# Design review: an antibody Fv against bacterial ribosomal protein bS18

Target, small ribosomal subunit protein bS18: MNKKSGRDSGLAMPKRRKSDPLVAAKIEFVDYKDVNLLRKFLSESGKILPARITGTSRTNQRMITKAIKRARAIGLLPFSGNS

Starting Fv: VH: QVQLVQSGAEVKKPGSSVKVSCKASGGSISSLVISWVRQAPGQGLEWMGWIFPALGQANYAQKFQGRVIITADESSNTAYMELNSLKSEDTAVYYCAKIYYDSDTDSDDGWVLIFDIWGQGTMVTVSS VL: DIVLTQTPLSLPVSLGDQASISCRSSQSLVSSNGVNHLHWYLQKPGQSPKLLIYKGSTRASGVPDRFSGSGSGTDFTLKISRVEAEDLGVYFCSQDVEDYPITFGAGTKLELK

Predicted structure:
């Protein structure tokens, strides 16, 4: 992840909806073992947050969802709860 | 349970700015989606925007784009709404509210976004 | 933007009356999964709004069963079977349809005759 280059920093693009957080962080592949990254896409109750909230593109949303479901299946993340 | 407590009332002159705070307790603001909604005297509710601090994402209603800045400070567990270039029509009570998202599935479809917890409101008066 | 039109704007009642409040939308609020993106809030005098009904008909926690929501698509109704003093205030409908800004109706003031 390289955060120091490639930005149109200092310009607001009023017509853009929001930046895809994976694109902004230059992440092309989501590691299902990176629980710190994956937790940022979960609600308080552990539900996968919608792209409307996270700004994630449809393609990257599917990749995040797959990674989270894989992490849950092997015990790295909990399934959604009732809190 | 999450609670939201806002800063006190403010009186401002046209052309100035106001920054309203919204302190969360009972939960970390990093995992919350905090929205701002205003209500002019005797009028209805108007959504201004939200922030999701965990990803640094803020989304603004088009009417306020360019005048409003919504931020969060994790160390103080506080969200902020700053409204610039104030006009008399900006006189209103400003609320912060927590978004609750409900879905029957782990899919991106069918989410509803509702305001389940509200701050007490902050009166901002803009007058000469 | 999606416009929500509430009727009536003022609803005078006696305690114990049934009350009915309408919210009509400029376009359908039903998602492809059949979910109604229409919610109801109550703002009691001097208080912040509070969630009452979401997804058209689901009562929020702690809301008495005398409150019911119905409707689908563009036409929604909130009913109170027996109005109590604590029910007085302004009722707002709200929508959260994807790709549109969240909007509210103008409100219906439930007040004593």
């Amino acid at each position: 992840m390289n955060k120091k280059s490639g930005r149109d920093s200092g310009l607001a693009m009023p017509k853009r909806r929001k930046s895809d957080p994976l694109v902004a962080a230059k992440i092309e592949f989501v590691d299902y073992k990176d629980v710190n990254l994956l937790r940022k896409f979960l609600s308080e109750s552990g539900k996968i947050l919608p792209a409307r909230i996270t700004g994630t593109s449809r393609t990257n949303q599917r990749m995040i969802t797959k990674a989270i479901k894989r992490a849950r299946a092997i015990g790295l993340l909990p399934f959604s709860g009732n809190s | 349970q999450v609670q939201l407590v806002q800063s006190g009332a403010e009186v401002k002159k046209p052309g100035s700015s106001v920054k309203v705070s919204c302190k969360a307790s009972g939960g970390s603001i990093s995992s919350l989606v905090i929205s701002w909604v205003r209500q002019a005297p005797g009028q209805g509710l108007e959504w201004m925007g939200w922030i999701f601090p965990a990803l640094g994402q803020a989304n603004y209603a088009q009417k306020f784009q360019g005048r409003v800045i919504i931020t969060a400070d994790e160390s103080s567990n506080t969200a902020y709404m700053e409204l610039n270039s104030l006009k008399s029509e900006d006189t209103a009570v400003y609320y912060c509210a927590k978004i609750y998202y409900d879905s029957d599935t782990d899919s991106d479809d069918g989410w509803v976004l509702i305001f389940d917890i509200w701050g007490q409101g902050t009166m901002v008066t803009v007058s000469s | 933007d999606i416009v929500l039109t509430q009727t009536p704007l003022s609803l005078p009642v006696s305690l114990g009356d049934q009350a009915s409040i309408s919210c009509r939308s400029s376009q359908s609020l039903v998602s492809s999964n059949g979910v109604n993106h229409l919610h109801w809030y109550l703002q009691k005098p001097g208080q912040s709004p509070k969630l009452l009904i979401y997804k058209g008909s689901t009562r929020a926690s702690g809301v008495p069963d005398r409150f019911s929501g119905s409707g689908s698509g563009t036409d929604f109704t909130l009913k109170i079977s027996r109005v109590e003093a604590e029910d007085l205030g302004v009722y707002f409908c709200s929508q959260d349809v994807e790709d549109y800004p969240i909007t509210f109706g103008a409100g219906t003031k439930l007040e004593l005759k």

HC and LC mark the binder's heavy and light chains, numbered sequentially along each chain. All structures and binding outcomes here were computed, and none came from an assay.

The site centered on the target's L42–P50 loop and its flanking helical residues. At the start, HC CDR-H2 covered target P21, K40, F41, L49, I53 and T54. HC CDR-H3 lay along the loop and reached target Q61 and R72, while LC D96 formed a salt bridge with target R52.

Each candidate was compared with the parent, the best design so far. Replacements were carried forward only when a candidate became the new parent.

## 1. HC Y101V

Carrying HC Y101V, the binder was predicted to attach more firmly. In CDR-H3, tyrosine had rested against target S43 and L49, whereas valine met L49 and P50. A compact nonpolar side chain probably suited this hydrophobic stretch of loop better. This candidate became the parent.

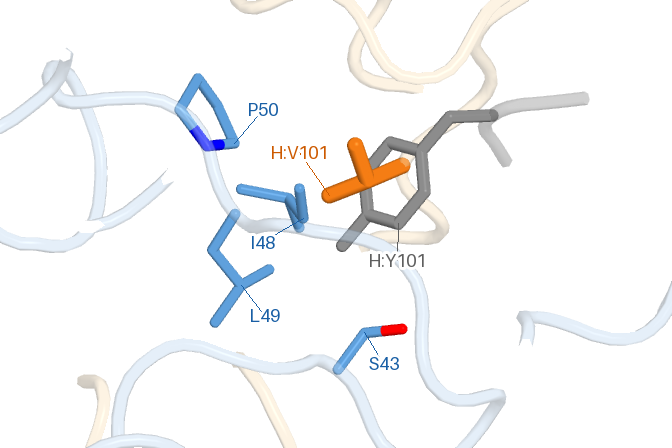
HC Y101V near target S43, L49 and P50, with the old side chain gray, the new one orange and target residues blue. Here and below, any dashes link polar atoms that lie close in one sampled model; the description keeps to bonds found in a majority of the models.

## 2. LC E98P

Our calculations indicated that LC E98P was neutral toward complex formation. Proline, in CDR-L3, lay against target R52, which glutamate had only grazed. HC W111 gained a backbone hydrogen bond to R52 as LC Y100 lost one, possibly an even trade.

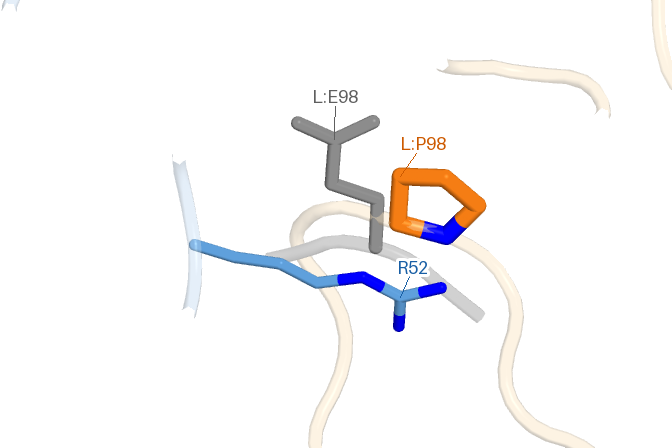
LC E98P beside target R52.

## 3. HC Q57L and LC D99W

With the parent as baseline, HC Q57L with LC D99W lowered predicted affinity. Leucine could not keep glutamine's hydrogen bond to the target S19 backbone. Tryptophan newly reached target R52 and I53, but the pose shifted and HC V33 and W50 lost their packing there. Either replacement could have been responsible.

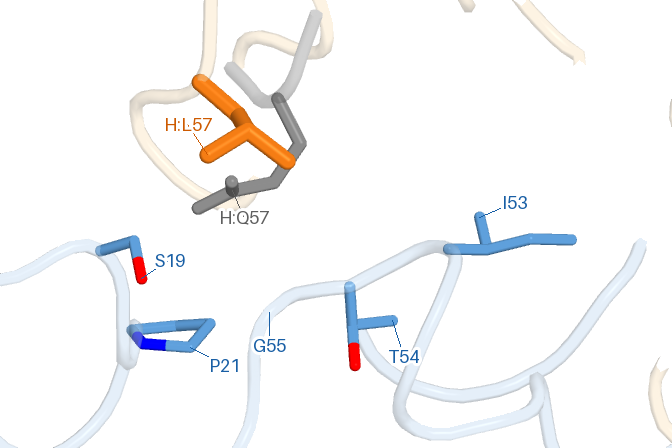
HC Q57L near target S19, P21 and T54.

## 4. HC S107Q and LC Y100Q

HC S107Q with LC Y100Q left an equally good binder in the model. HC 107 made no stable contact either way. LC 100 kept its hydrogen bond to target R52, which ran through the binder's backbone and so needed no tyrosine.

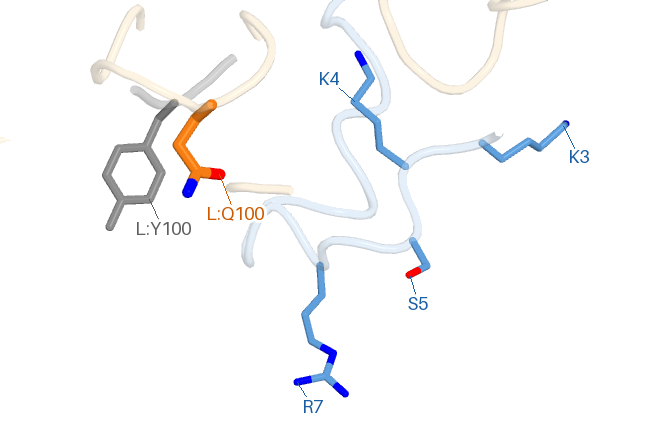
LC Y100Q with target K3, K4, S5 and R7.

## 5. HC L55Y and HC Y100F

Carrying HC L55Y and Y100F, the binder was expected to attach far less firmly, and no reliable pose emerged. Leucine had sat among target P21, K40, F41 and T54, and HC Y100 against target K47. A hydroxyl might have been unwelcome in leucine's largely nonpolar patch, but neither replacement was tested alone.

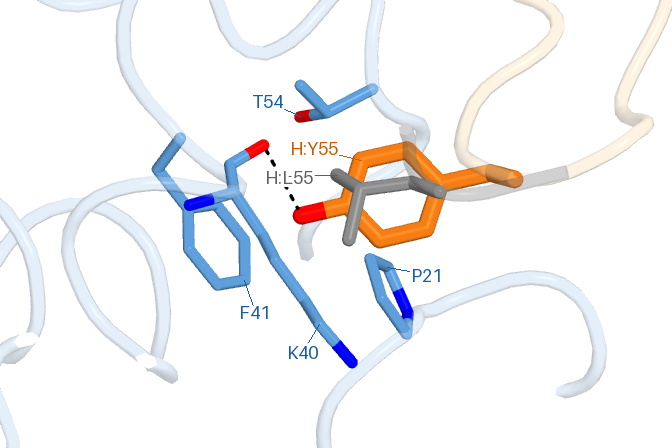
HC L55Y with target P21, K40, F41 and T54.

## 6. HC F52L and HC Y100M

Calculations indicated that HC F52L with Y100M neither favored nor disfavored the complex. Leucine kept phenylalanine's contacts with target L49 and I53 and traded K40 for T54, suggesting that this packing needed no ring. Methionine gave up the contact with target K47.

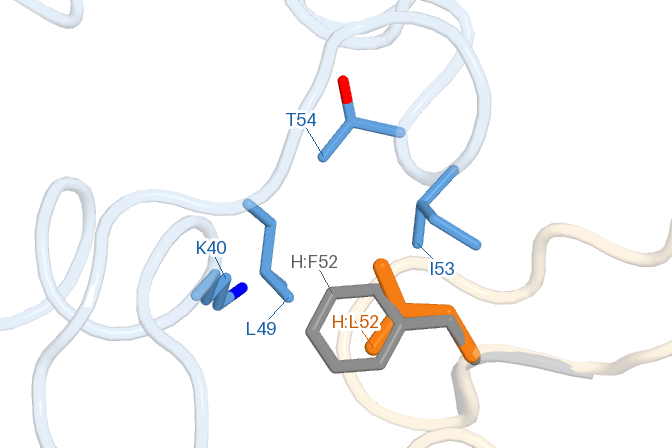
HC F52L near target K40, L49, I53 and T54, with the old binder laid onto the new pose.

## 7. HC L55I and HC V101A

Relative to the parent, HC L55I with V101A sharply lowered predicted affinity. Isoleucine met the same target residues as leucine, while alanine only brushed the target L49 and P50 that valine had covered. The lost packing offered one explanation, although isoleucine's different branching could also have mattered.

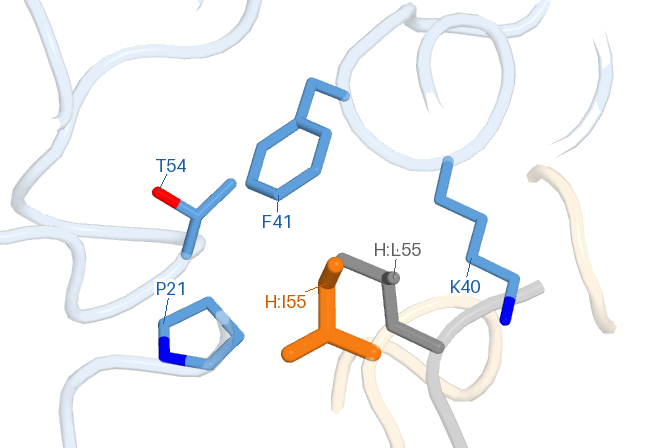
HC L55I against target P21, K40, F41 and T54.

## 8. LC G56A

LC G56A left the binder just as good, by prediction. This CDR-L2 position had no lasting contact with the target, with or without the added methyl.

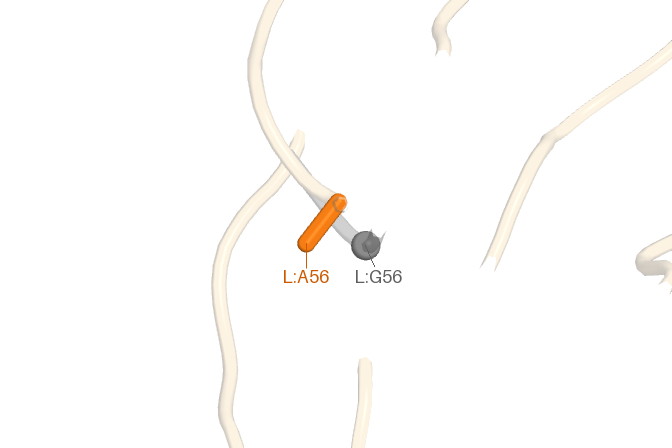
LC G56A, with no target residue close enough to draw.

## 9. HC F52Y and LC E98P

With HC F52Y and LC E98P, the binder was predicted to hold more firmly. Tyrosine kept the packing on target K40, L49 and I53 and added hydrogen bonds to the K40 and L42 backbone. Proline again lay against target R52. Since LC E98P alone had been neutral, the gain probably came from the hydroxyl finding backbone partners, perhaps helped by the proline. Both replacements entered the new parent.

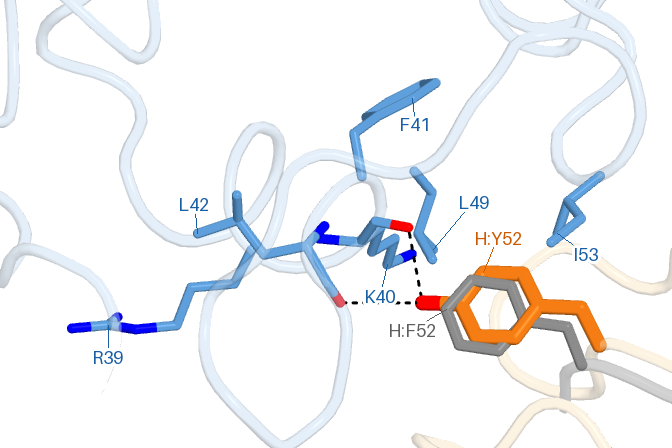
HC F52Y near target K40, L42, L49 and I53.

## 10. LC H37F

Our calculations found LC H37F neutral toward complex formation. Both rings only skimmed target R52 from CDR-L1, so their different polarity probably mattered little.

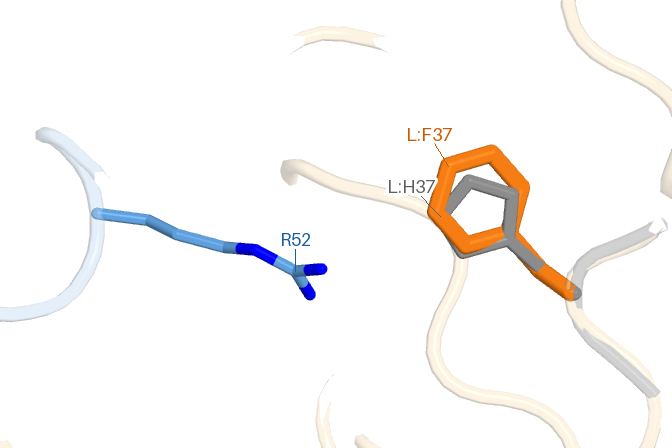
LC H37F near target R52, with the old binder laid onto the new pose.

## 11. HC L55F and HC Y100E

HC L55F with Y100E kept predicted affinity at the parent's level. Phenylalanine preserved leucine's contacts, suggesting that the patch could accept a nonpolar ring. Glutamate exchanged packing on target K47 for a hydrogen bond to S45, but approached the like-charged target E44. These effects may have offset each other.

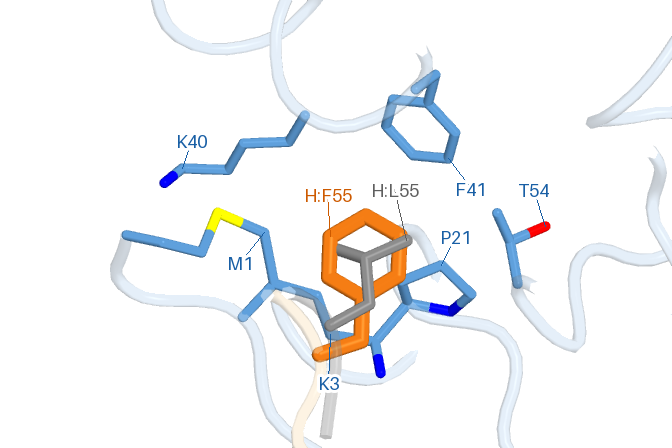
HC L55F against target P21, K40, F41 and T54.

## 12. HC G56D and HC W111T

HC G56D with W111T produced a stronger binder in the model. HC 56 made no stable contact before or after. Threonine shed tryptophan's contacts with target I48 and L49, but kept P50 and the backbone hydrogen bond to R52. HC D104 now touched target K47, hydrogen-bonded to the I48 backbone and formed a salt bridge with R72. Removing bulk may have let CDR-H3 settle closer, though neither replacement was isolated. This candidate became the parent.

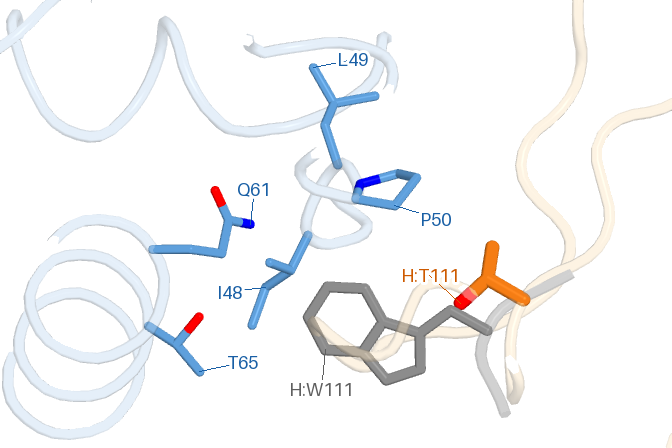
HC W111T near target I48, L49 and P50.

## 13. HC G110T

Carrying HC G110T, the binder was expected to attach with equal firmness. Neither residue engaged the target, and CDR-H3 apparently tolerated a branched side chain here.

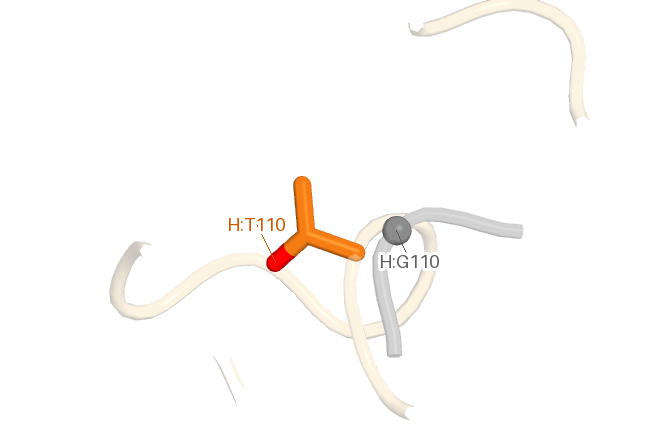
HC G110T, with no target residue close enough to draw.

## 14. HC L55G and HC S103G

Calculations indicated that HC L55G with S103G strongly disfavored the complex. Glycine at HC 55 lost all packing on target P21, K40, F41 and T54, and the pose moved. HC 103 only grazed target K47 and I48 either way. The vacated patch was the likelier cause, although both glycines could have loosened their loops.

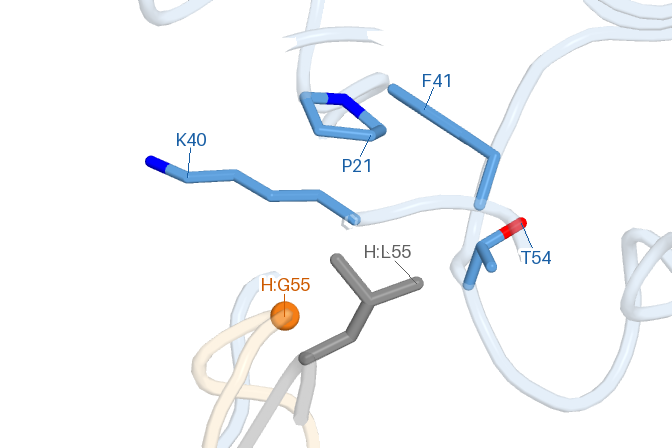
HC L55G with target P21, K40, F41 and T54.

## 15. HC D106T

Against the parent, HC D106T held predicted affinity at baseline. Threonine stayed on target T65 but lost Q61. Aspartate had formed no salt bridge in this parent, which may explain why its charge was dispensable.

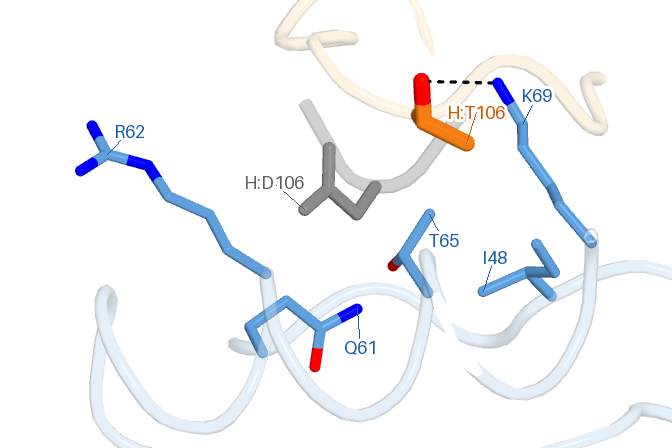
HC D106T near target Q61 and T65.

## 16. HC I99L and HC Y100Q

HC I99L with Y100Q gave an equally good binder, as modelled. A marginal contact from HC 99 to target E44 disappeared, as did tyrosine's hydrogen bond to target K47. Neither appeared essential.

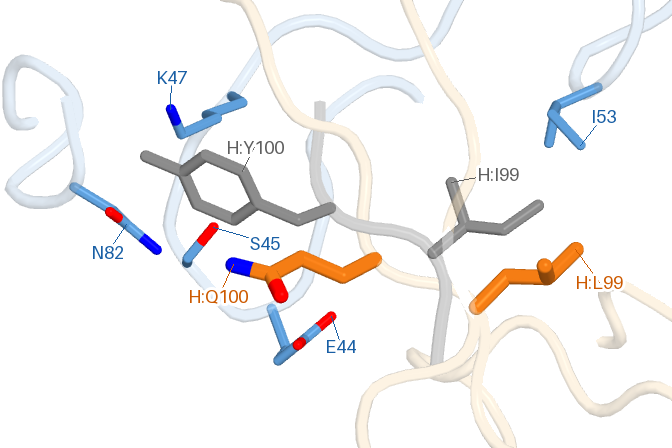
HC I99L and Y100Q near target E44, S45 and K47.

## 17. LC N33G

With LC N33G, the binder was predicted to attach just as firmly. This CDR-L1 asparagine had no stable target contact to lose, and glycine made none.

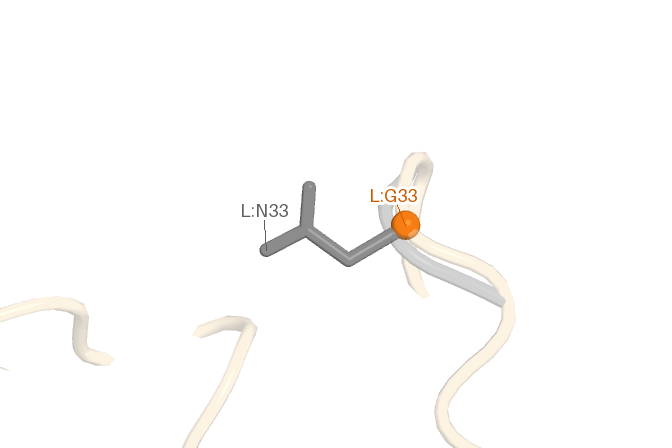
LC N33G, with the old binder laid onto the new pose and no target residue close enough to draw.

## 18. HC L55R

Our calculations indicated that HC L55R strongly disfavored complex formation. Arginine still touched target P21, K40 and F41 but lost T54 and brought positive charge close to K40. The pose shifted, breaking the hydrogen bonds from HC Q57 to target S19 and from HC D104 to target I48. Repulsion in a largely nonpolar patch was the probable cause.

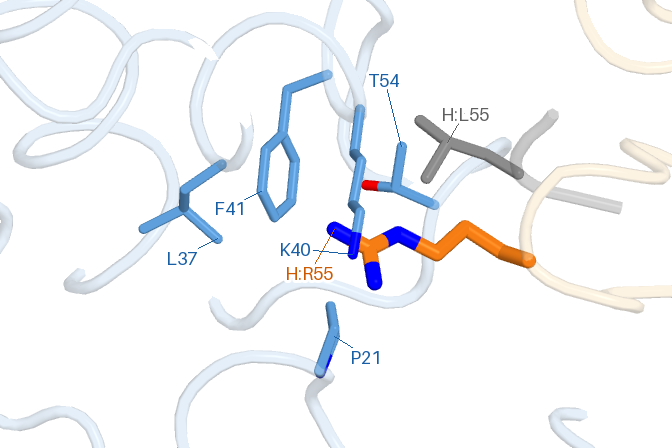
HC L55R near target P21, K40, F41 and T54.

## What the target wants from a binder

The best design was candidate 12, carrying HC F52Y, G56D, Y101V and W111T with LC E98P. It was predicted to bind far better than the starting Fv, and its interface was modelled with confidence.

Final Fv: VH: QVQLVQSGAEVKKPGSSVKVSCKASGGSISSLVISWVRQAPGQGLEWMGWIYPALDQANYAQKFQGRVIITADESSNTAYMELNSLKSEDTAVYYCAKIYVDSDTDSDDGTVLIFDIWGQGTMVTVSS VL: DIVLTQTPLSLPVSLGDQASISCRSSQSLVSSNGVNHLHWYLQKPGQSPKLLIYKGSTRASGVPDRFSGSGSGTDFTLKISRVEAEDLGVYFCSQDVPDYPITFGAGTKLELK

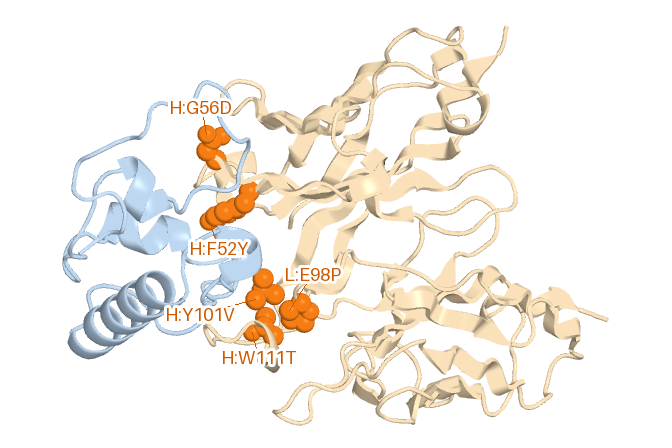
The final complex, with the target pale blue, the binder pale orange and side chains that differ from the start as orange spheres.

The predictions favored leucine at HC 55, against target P21, K40, F41 and T54, with phenylalanine tolerated in one pairing. They favored tyrosine at HC 52, combining packing with hydrogen bonds to the target backbone, and compact valine at HC 101 against target P50. Threonine at HC 111, introduced alongside HC D56, accompanied a pose in which HC D104 reached target I48 and R72.

Salt bridges from HC K98 to target E44 and LC D96 to target R52 were present in both the starting and final models, as was HC packing on target I53, but these were not tested directly. Positions with little or no contact generally offered no predicted gain.

The predictions argued most clearly against arginine at HC 55. From paired replacements only, they also cautioned against glycine, tyrosine or isoleucine there, alanine at HC 101, and leucine at HC 57 together with tryptophan at LC 99.